User: The target is a nucleotidyltransferase from unclassified Chloroflexota: MKKEKIAESNLSLVQKFKQRLSAITGDVQIILFGSTARGDATEGSDIDICIIVPNLDRNIRDIILEIAWELSFEGGRVIAPVIVERKEIETGLLRFSPFFQTVTKEGIRV

The starting nanobody, numbered sequentially along its chain, is: QVQLQESGGGLVQAGGSLRLSCAASGSISDLDSVGWYRQAPGKQRELVAHSPRGFPARYADSVKGRFTISRDNAKNTVYLQMNSLKPEDTAVYYCNARRFLRFGPILRYWGQGTQVTVSS

Predicted complex (target, then binder):
């Protein structure tokens, strides 16, 4: 499968993820990052997403993980979620993290 | 640091069973997911079984009902029980694990692989 078609397929799956999550909790932001965002994903690559939620608790975390795992088998590749609370980005130390700076630089907002 | 090593592969007749083991060098109770992939000659690596911590295991349609993933935390070992094996199950099987860091990237660990060959 050509890299552009892999990236389109991966983005489509993440859009489905966002639709399902938004039906349960509003005001979520999703950033697609990693090999898909860089344009070098292969058919076996994970789909890396960063999910920014207004309030993070165990229930929301478990819902996000459940949706990710269900859609992983639908798409034939693992959706790997990094889940963060909005305040950690806005006022917390995560805004200075080299990892999150990379996600912001390379990422595709979904 | 977690290192994974598969074992239990080999030659088996169609209809037979094998149990693959994946020994971890560290505690598997800290891993957020464990899984098995396989790669047949000339094909892409495919996800076979996935066991996320705290969620039901899931399987590829081609193995559902025949394969079972499990964990033994005391032995730091992940298993793949493979029943009713078919020649189409012939592949190198890889153990995989993920750990989600709160403030960092996803850590991924892979084993070296073990060959499973199913003869007709």
């Amino acid at each position: 499968m050509k890299k552009e078609k892999i990236a389109e397929s991966n983005l489509s799956l993440v859009q489905k993820f966002k639709q399902r999550l938004s039906a349960i909790t509003g005001d979520v932001q999703i950033i697609l990052f990693g090999s898909t965002a860089r344009g070098d994903a292969t058919e076996g690559s994970d789909i890396d997403i960063c999910i920014i939620v207004p309030n993070l608790d165990r229930n929301i975390r478990d819902i996000i993980l459940e949706i990710a795992w269900e859609l992983s088998f639908e798409g034939g590749r693992v959706i790997a979620p990094v889940i963060v609370e909005r305040k950690e980005i806005e006022t917390g130390l995560l805004r200075f993290s080299p990892f999150f700076q990379t996600v912001t630089k390379e990422g595709i907002r979904v | 640091q977690v290192q994974l090593q598969e074992s239990g592969g080999g030659l088996v007749q169609a209809g037979g069973s094998l149990r693959l083991s994946c020994a971890a060098s560290g505690s598997i109770s800290d891993l957020d997911s464990v899984g098995w992939y396989r790669q047949a000659p000339g094909k892409q690596r495919e996800l076979v079984a996935h066991s996320p911590r705290g969620f039901p295991a899931r399987y590829a349609d081609s193995v559902k009902g025949r394969f079972t993933i499990s964990r033994d935390n005391a032995k730091n070992t992940v298993y793949l029980q493979m029943n009713s094996l078919k020649p189409e199950d012939t592949a190198v099987y890889y153990c995989n694990a993920r750990r989600f860091l709160r403030f960092g990237p996803i850590l991924r660990y892979w084993g070296q692989g073990t060959q499973v060959t199913v003869s007709s």

Every structure here is computed, and every effect on binding is a judgment drawn from a predicted interface, not a measurement.

What happens in the first trial, P52R in the binder's CDR2?

Model: It ranks far worse than the starting design, which remains the template. Pro52 rests against the target's Trp69, whereas the arginine variant has no reliable placement on the target. A long, charged side chain may be a poor substitute for a compact ring beside that tryptophan.

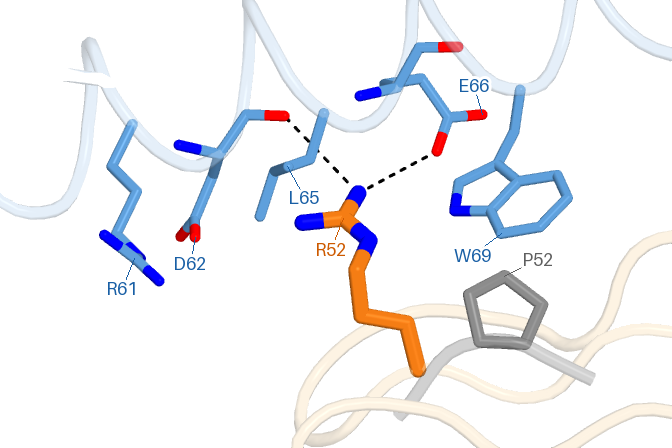
P52R is shown with the old side chain in gray, the new one in orange, and target residues including Leu65, Glu66 and Trp69 in blue. Each close-up shows one of several predicted models, with close polar atoms joined by dashes; the text goes by what most predictions agree on, which may be fewer bonds.

User: What about R108L in CDR3?

Model: Predicted binding is far weaker. Arg108 forms salt bridges with the target's Asp46 and Asp48. Leucine has no charge to offer these acids, which probably explains why the modelled binding position becomes uncertain.

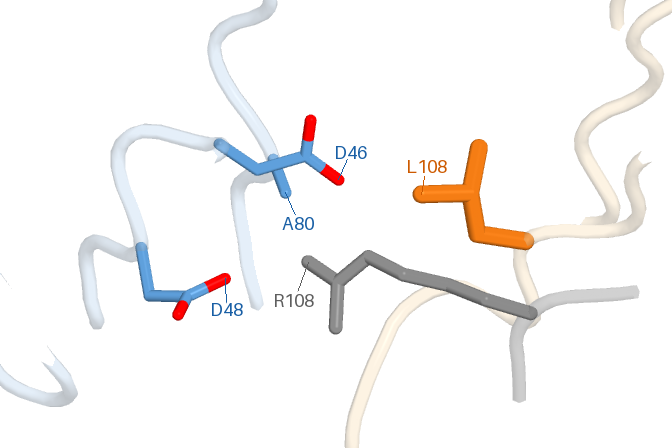
R108L is shown with target Asp46, Asp48 and Ala80.

User: How does F55D in CDR2 fare?

Model: The swap is predicted to be very harmful. Phe55 lies across the target's Asp62, Leu65, Glu66 and Trp69. No dependable contacts emerge for aspartate, but it plausibly sacrifices nonpolar packing while bringing a negative charge near two acids.

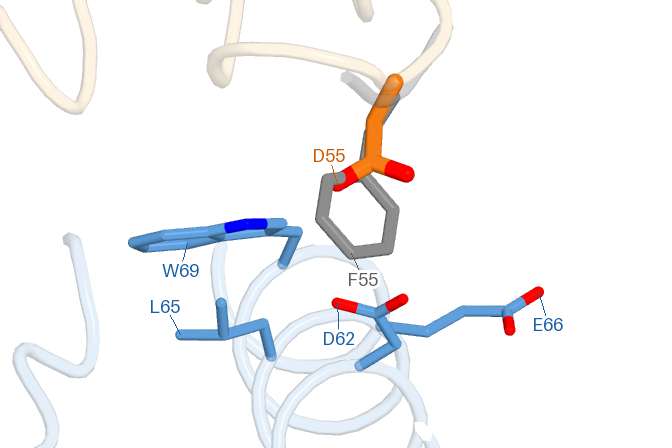
F55D is laid onto the template's pose beside target Asp62, Leu65, Glu66 and Trp69.

User: And R108S, back in CDR3?

Model: This ranks far below the template. Serine can form hydrogen bonds, but it is short and neutral, and the complex is no longer modelled with confidence. Polarity alone seems unable to replace the salt bridges to target Asp46 and Asp48.

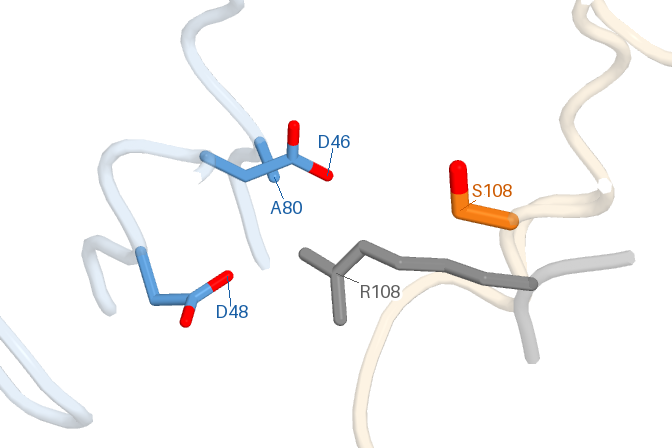
R108S appears beside target Asp46, Asp48 and Ala80.

User: What does R58P do in CDR2?

Model: It makes predicted binding much weaker. Arg58 leans on the target's Glu70 and Phe73, while the proline variant finds no convincing fit. Proline removes both reach and a backbone hydrogen bond donor, so lost packing or a distorted backbone could be responsible.

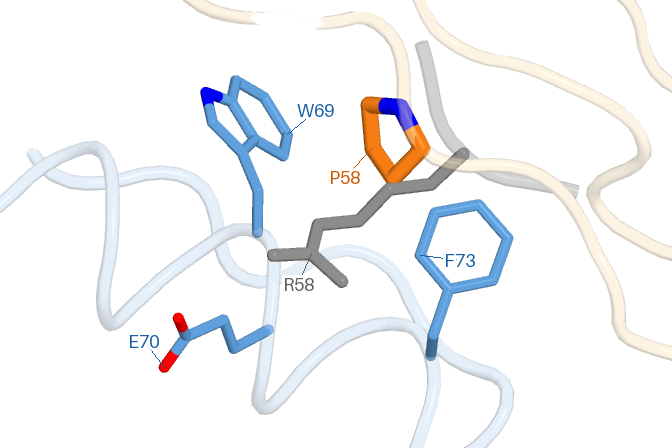
R58P is shown with target Trp69, Glu70 and Phe73.

User: How about P105Y in CDR3?

Model: That trial ranks far worse. Pro105 sits against the target's Phe99, and where tyrosine would settle is unclear. Two aromatic rings can pack well, but this loop may depend on proline's small size or its restricted backbone.

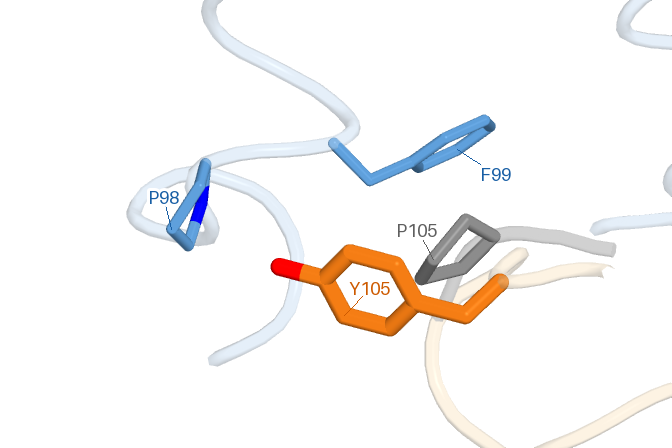
P105Y appears with target Pro98 and Phe99.

User: What is the outcome of R108W?

Model: Tryptophan is predicted to be very harmful here. Arginine's pairing with target Asp46 and Asp48 goes, and no trustworthy arrangement replaces it. Since a large side chain fares poorly, as leucine and serine do, the missing charge is the likeliest common cause.

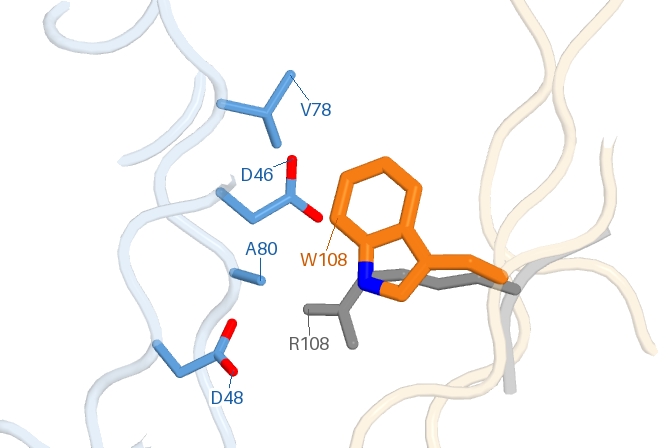
R108W is laid onto the template's pose near target Asp46, Asp48, Val78 and Ala80.

User: And R108G?

Model: Predicted binding is again far weaker. Glycine leaves no side chain to meet the target's two aspartates, and the binder's placement is unresolved. Extra flexibility might contribute, but lost charge fits all four swaps.

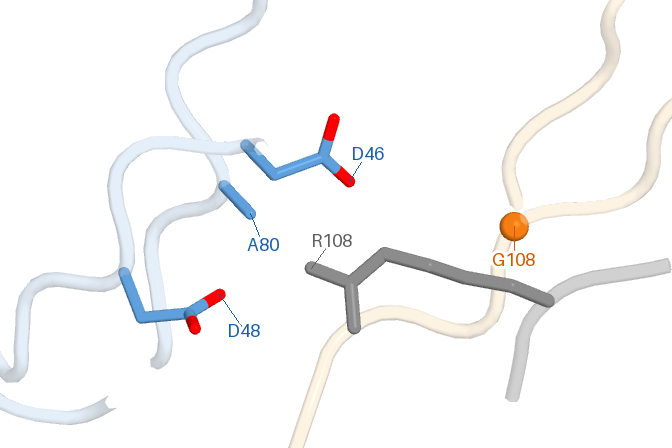
R108G is drawn with target Asp46, Asp48 and Ala80.

User: How does R98K in CDR3 compare?

Model: It ranks much worse. Arg98 makes a salt bridge with the target's Asp46 and touches its Val78. Lysine keeps the charge, yet yields no reliable complex, suggesting that arginine's longer reach or its flat, hydrogen-bonding tip matters too.

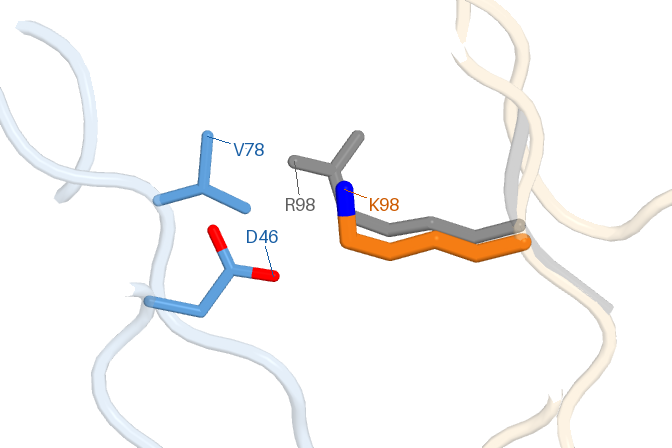
R98K is shown beside target Asp46 and Val78.

User: What about G104S in the same loop?

Model: This swap is predicted to be very harmful. Gly104 only grazes the target's Phe99, and the serine variant cannot be placed with confidence. So light a contact does not explain the result; the loop may need a backbone bend that glycine adopts most easily.

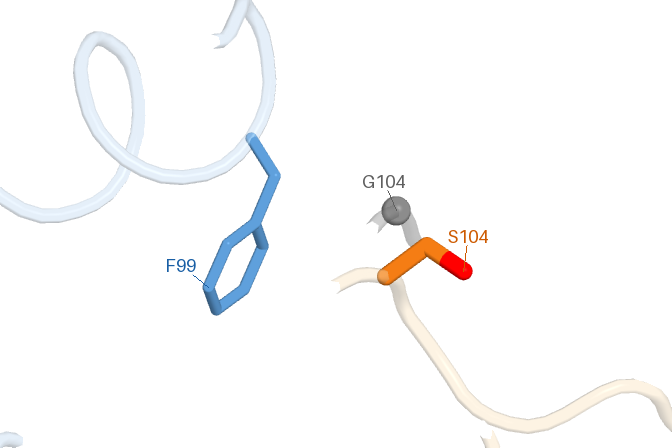
G104S appears with target Phe99.

User: What happens with Y59D in CDR2?

Model: It ranks better and becomes the template. Tyrosine and aspartate both just brush the target's Phe73, so the local contact offers no explanation. Elsewhere, the binder's framework gains hydrogen bonds, from Gln44 to the backbone of target Glu43 and from the backbone of Arg45 to that of target Gly44. The benefit may come indirectly, through a shift in how the nanobody sits.

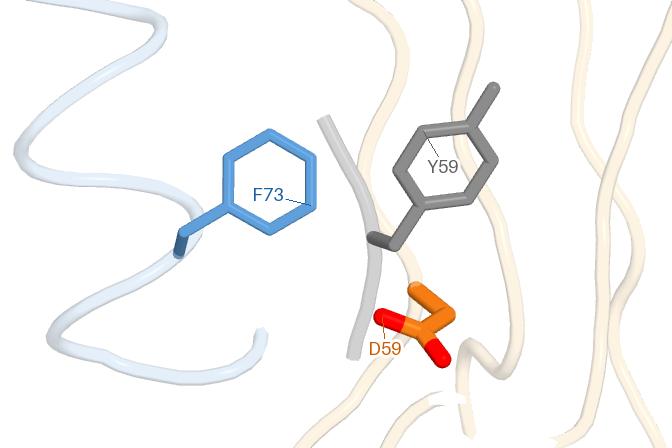
Y59D is shown with target Phe73.

User: With Asp59 in place, what does F103G in CDR3 do?

Model: It is predicted to be harmless, ranking about the same, and the template keeps Phe103. That ring lies against the target's Glu88 and Leu94, whereas glycine only skims its Ile83, Val84 and Leu94. The ring's packing therefore appears dispensable: a visible contact need not be an important one.

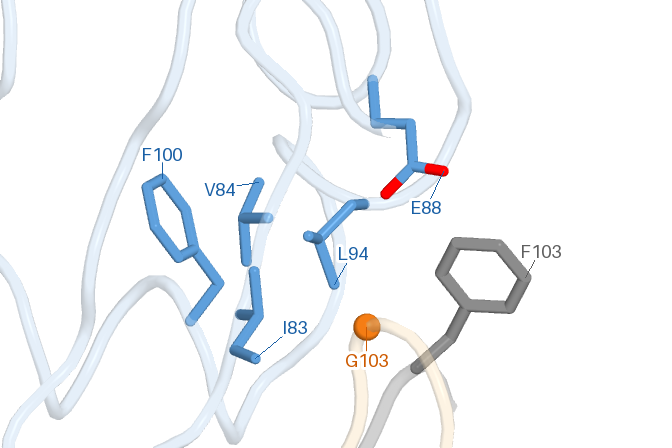
F103G appears among target residues including Ile83, Val84, Glu88 and Leu94.

User: How does P52L in CDR2 turn out?

Model: Predicted binding is far weaker. Leucine keeps proline's contact with target Trp69 and adds target Leu65, and binder Arg58 now reaches Trp69 too. However, the binder's His50 and Phe100 both lose their packing on that tryptophan, and its Arg45 loses the backbone bond to target Gly44. Together with P52R, this suggests that a larger residue here unsettles the surrounding fit.

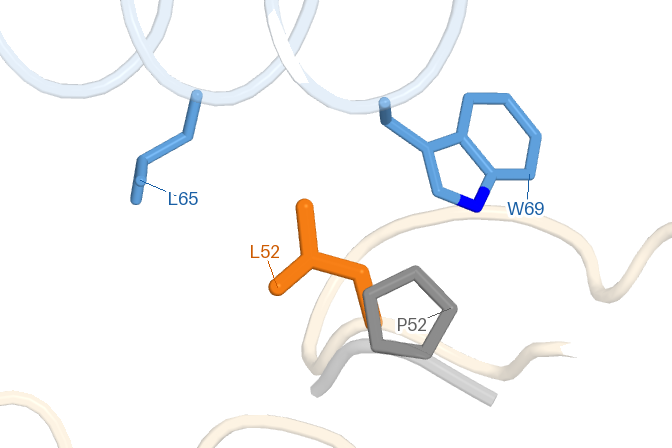
P52L is drawn beside target Leu65 and Trp69.

User: And I106V in CDR3?

Model: Predicted binding is stronger, so Val106 joins Asp59 in the template. Isoleucine presses against Ala80 and Val82 on a target strand, while the shorter valine makes only glancing contact with those two and Pro81. Binder Phe100 also loses its packing on target Ala80. These reduced contacts do not account for the gain, though a smaller side chain might ease crowding.

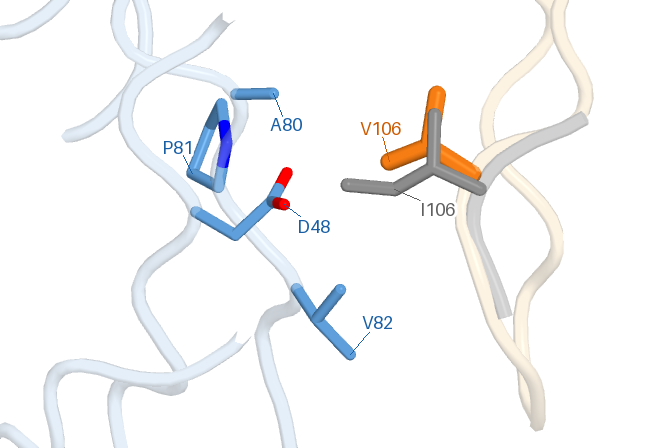
I106V is shown with target Asp48, Ala80, Pro81 and Val82.

User: What about F100Q in the binder's CDR3?

Model: It ranks far worse, and the template keeps Phe100. The ring nestles against the target's Leu65, Trp69 and Pro81, whereas glutamine leaves the binding arrangement in doubt. A flexible, polar amide is probably a poor match for that nonpolar patch.

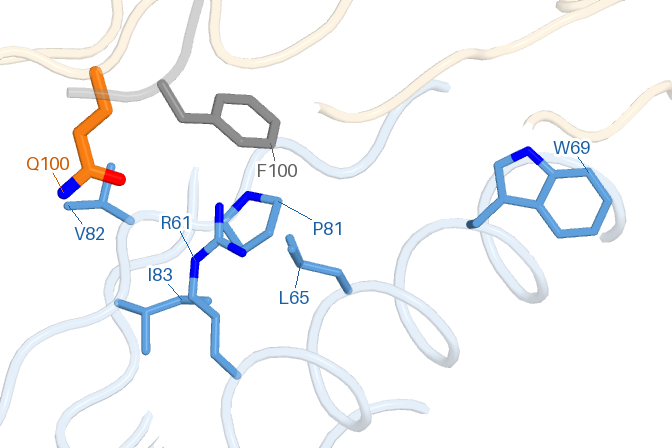
F100Q appears with target residues including Leu65, Trp69 and Pro81.

User: How does R58W in CDR2 fare?

Model: The swap is predicted to be helpful and is carried forward. In the template, Arg58 packs against target Phe73; tryptophan keeps that contact and extends to the target's Ser72 and Gly76. Its broad ring may cover this surface in a way that arginine and proline cannot.

Elsewhere, binder Phe100 regains target Ala80. The design ranks better even though binder Gln44 loses its hydrogen bond and packing with target Glu43, and binder Glu46 comes near that same negatively charged residue.

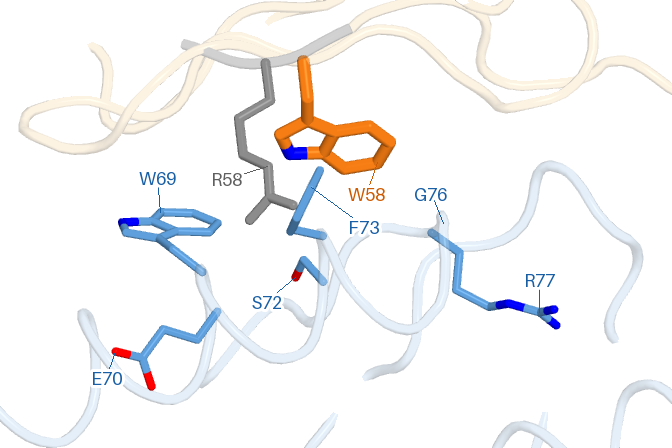
R58W is shown with target residues including Trp69, Ser72, Phe73 and Gly76.

User: Which design is best overall?

Model: The one carrying R58W, Y59D and I106V ranks far better than the start and has a confidently predicted interface. Its sequence is: QVQLQESGGGLVQAGGSLRLSCAASGSISDLDSVGWYRQAPGKQRELVAHSPRGFPAWDADSVKGRFTISRDNAKNTVYLQMNSLKPEDTAVYYCNARRFLRFGPVLRYWGQGTQVTVSS

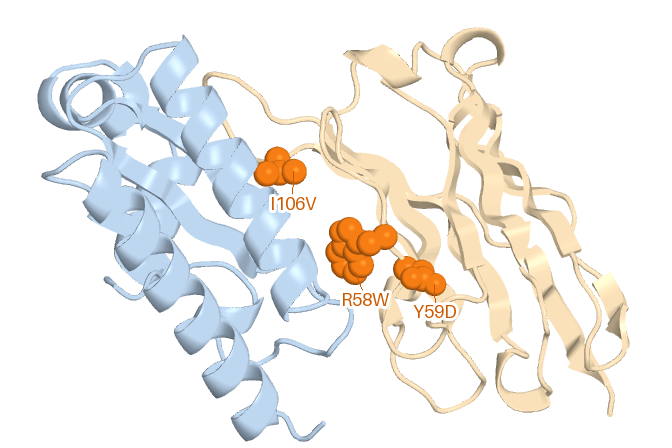
The final complex shows the target in pale blue and the binder in pale orange, with side chains that differ from the start as orange spheres.

User: What does this target want from a binder?

Model: The predictions favor arginines at binder positions 98 and 108, both pairing with target Asp46 and the latter also with Asp48. They also favor packing around target Trp69, supplied by the binder's compact Pro52 and aromatic Phe55 and Phe100. A broad aromatic side chain at binder position 58 suits the surface around target Phe73.

In CDR3, the preference is for Gly104 and Pro105 near target Phe99, and for valine over isoleucine at 106, near target Ala80. Aspartate is preferred to tyrosine at binder position 59, perhaps indirectly, while position 103 tolerates losing its ring.

The changes to avoid in the binder, by these predictions, are neutral residues at 108, even the conservative lysine at 98, acidic or polar replacements for the rings at 55 and 100, proline at 58, and added bulk at 52, 104 or 105.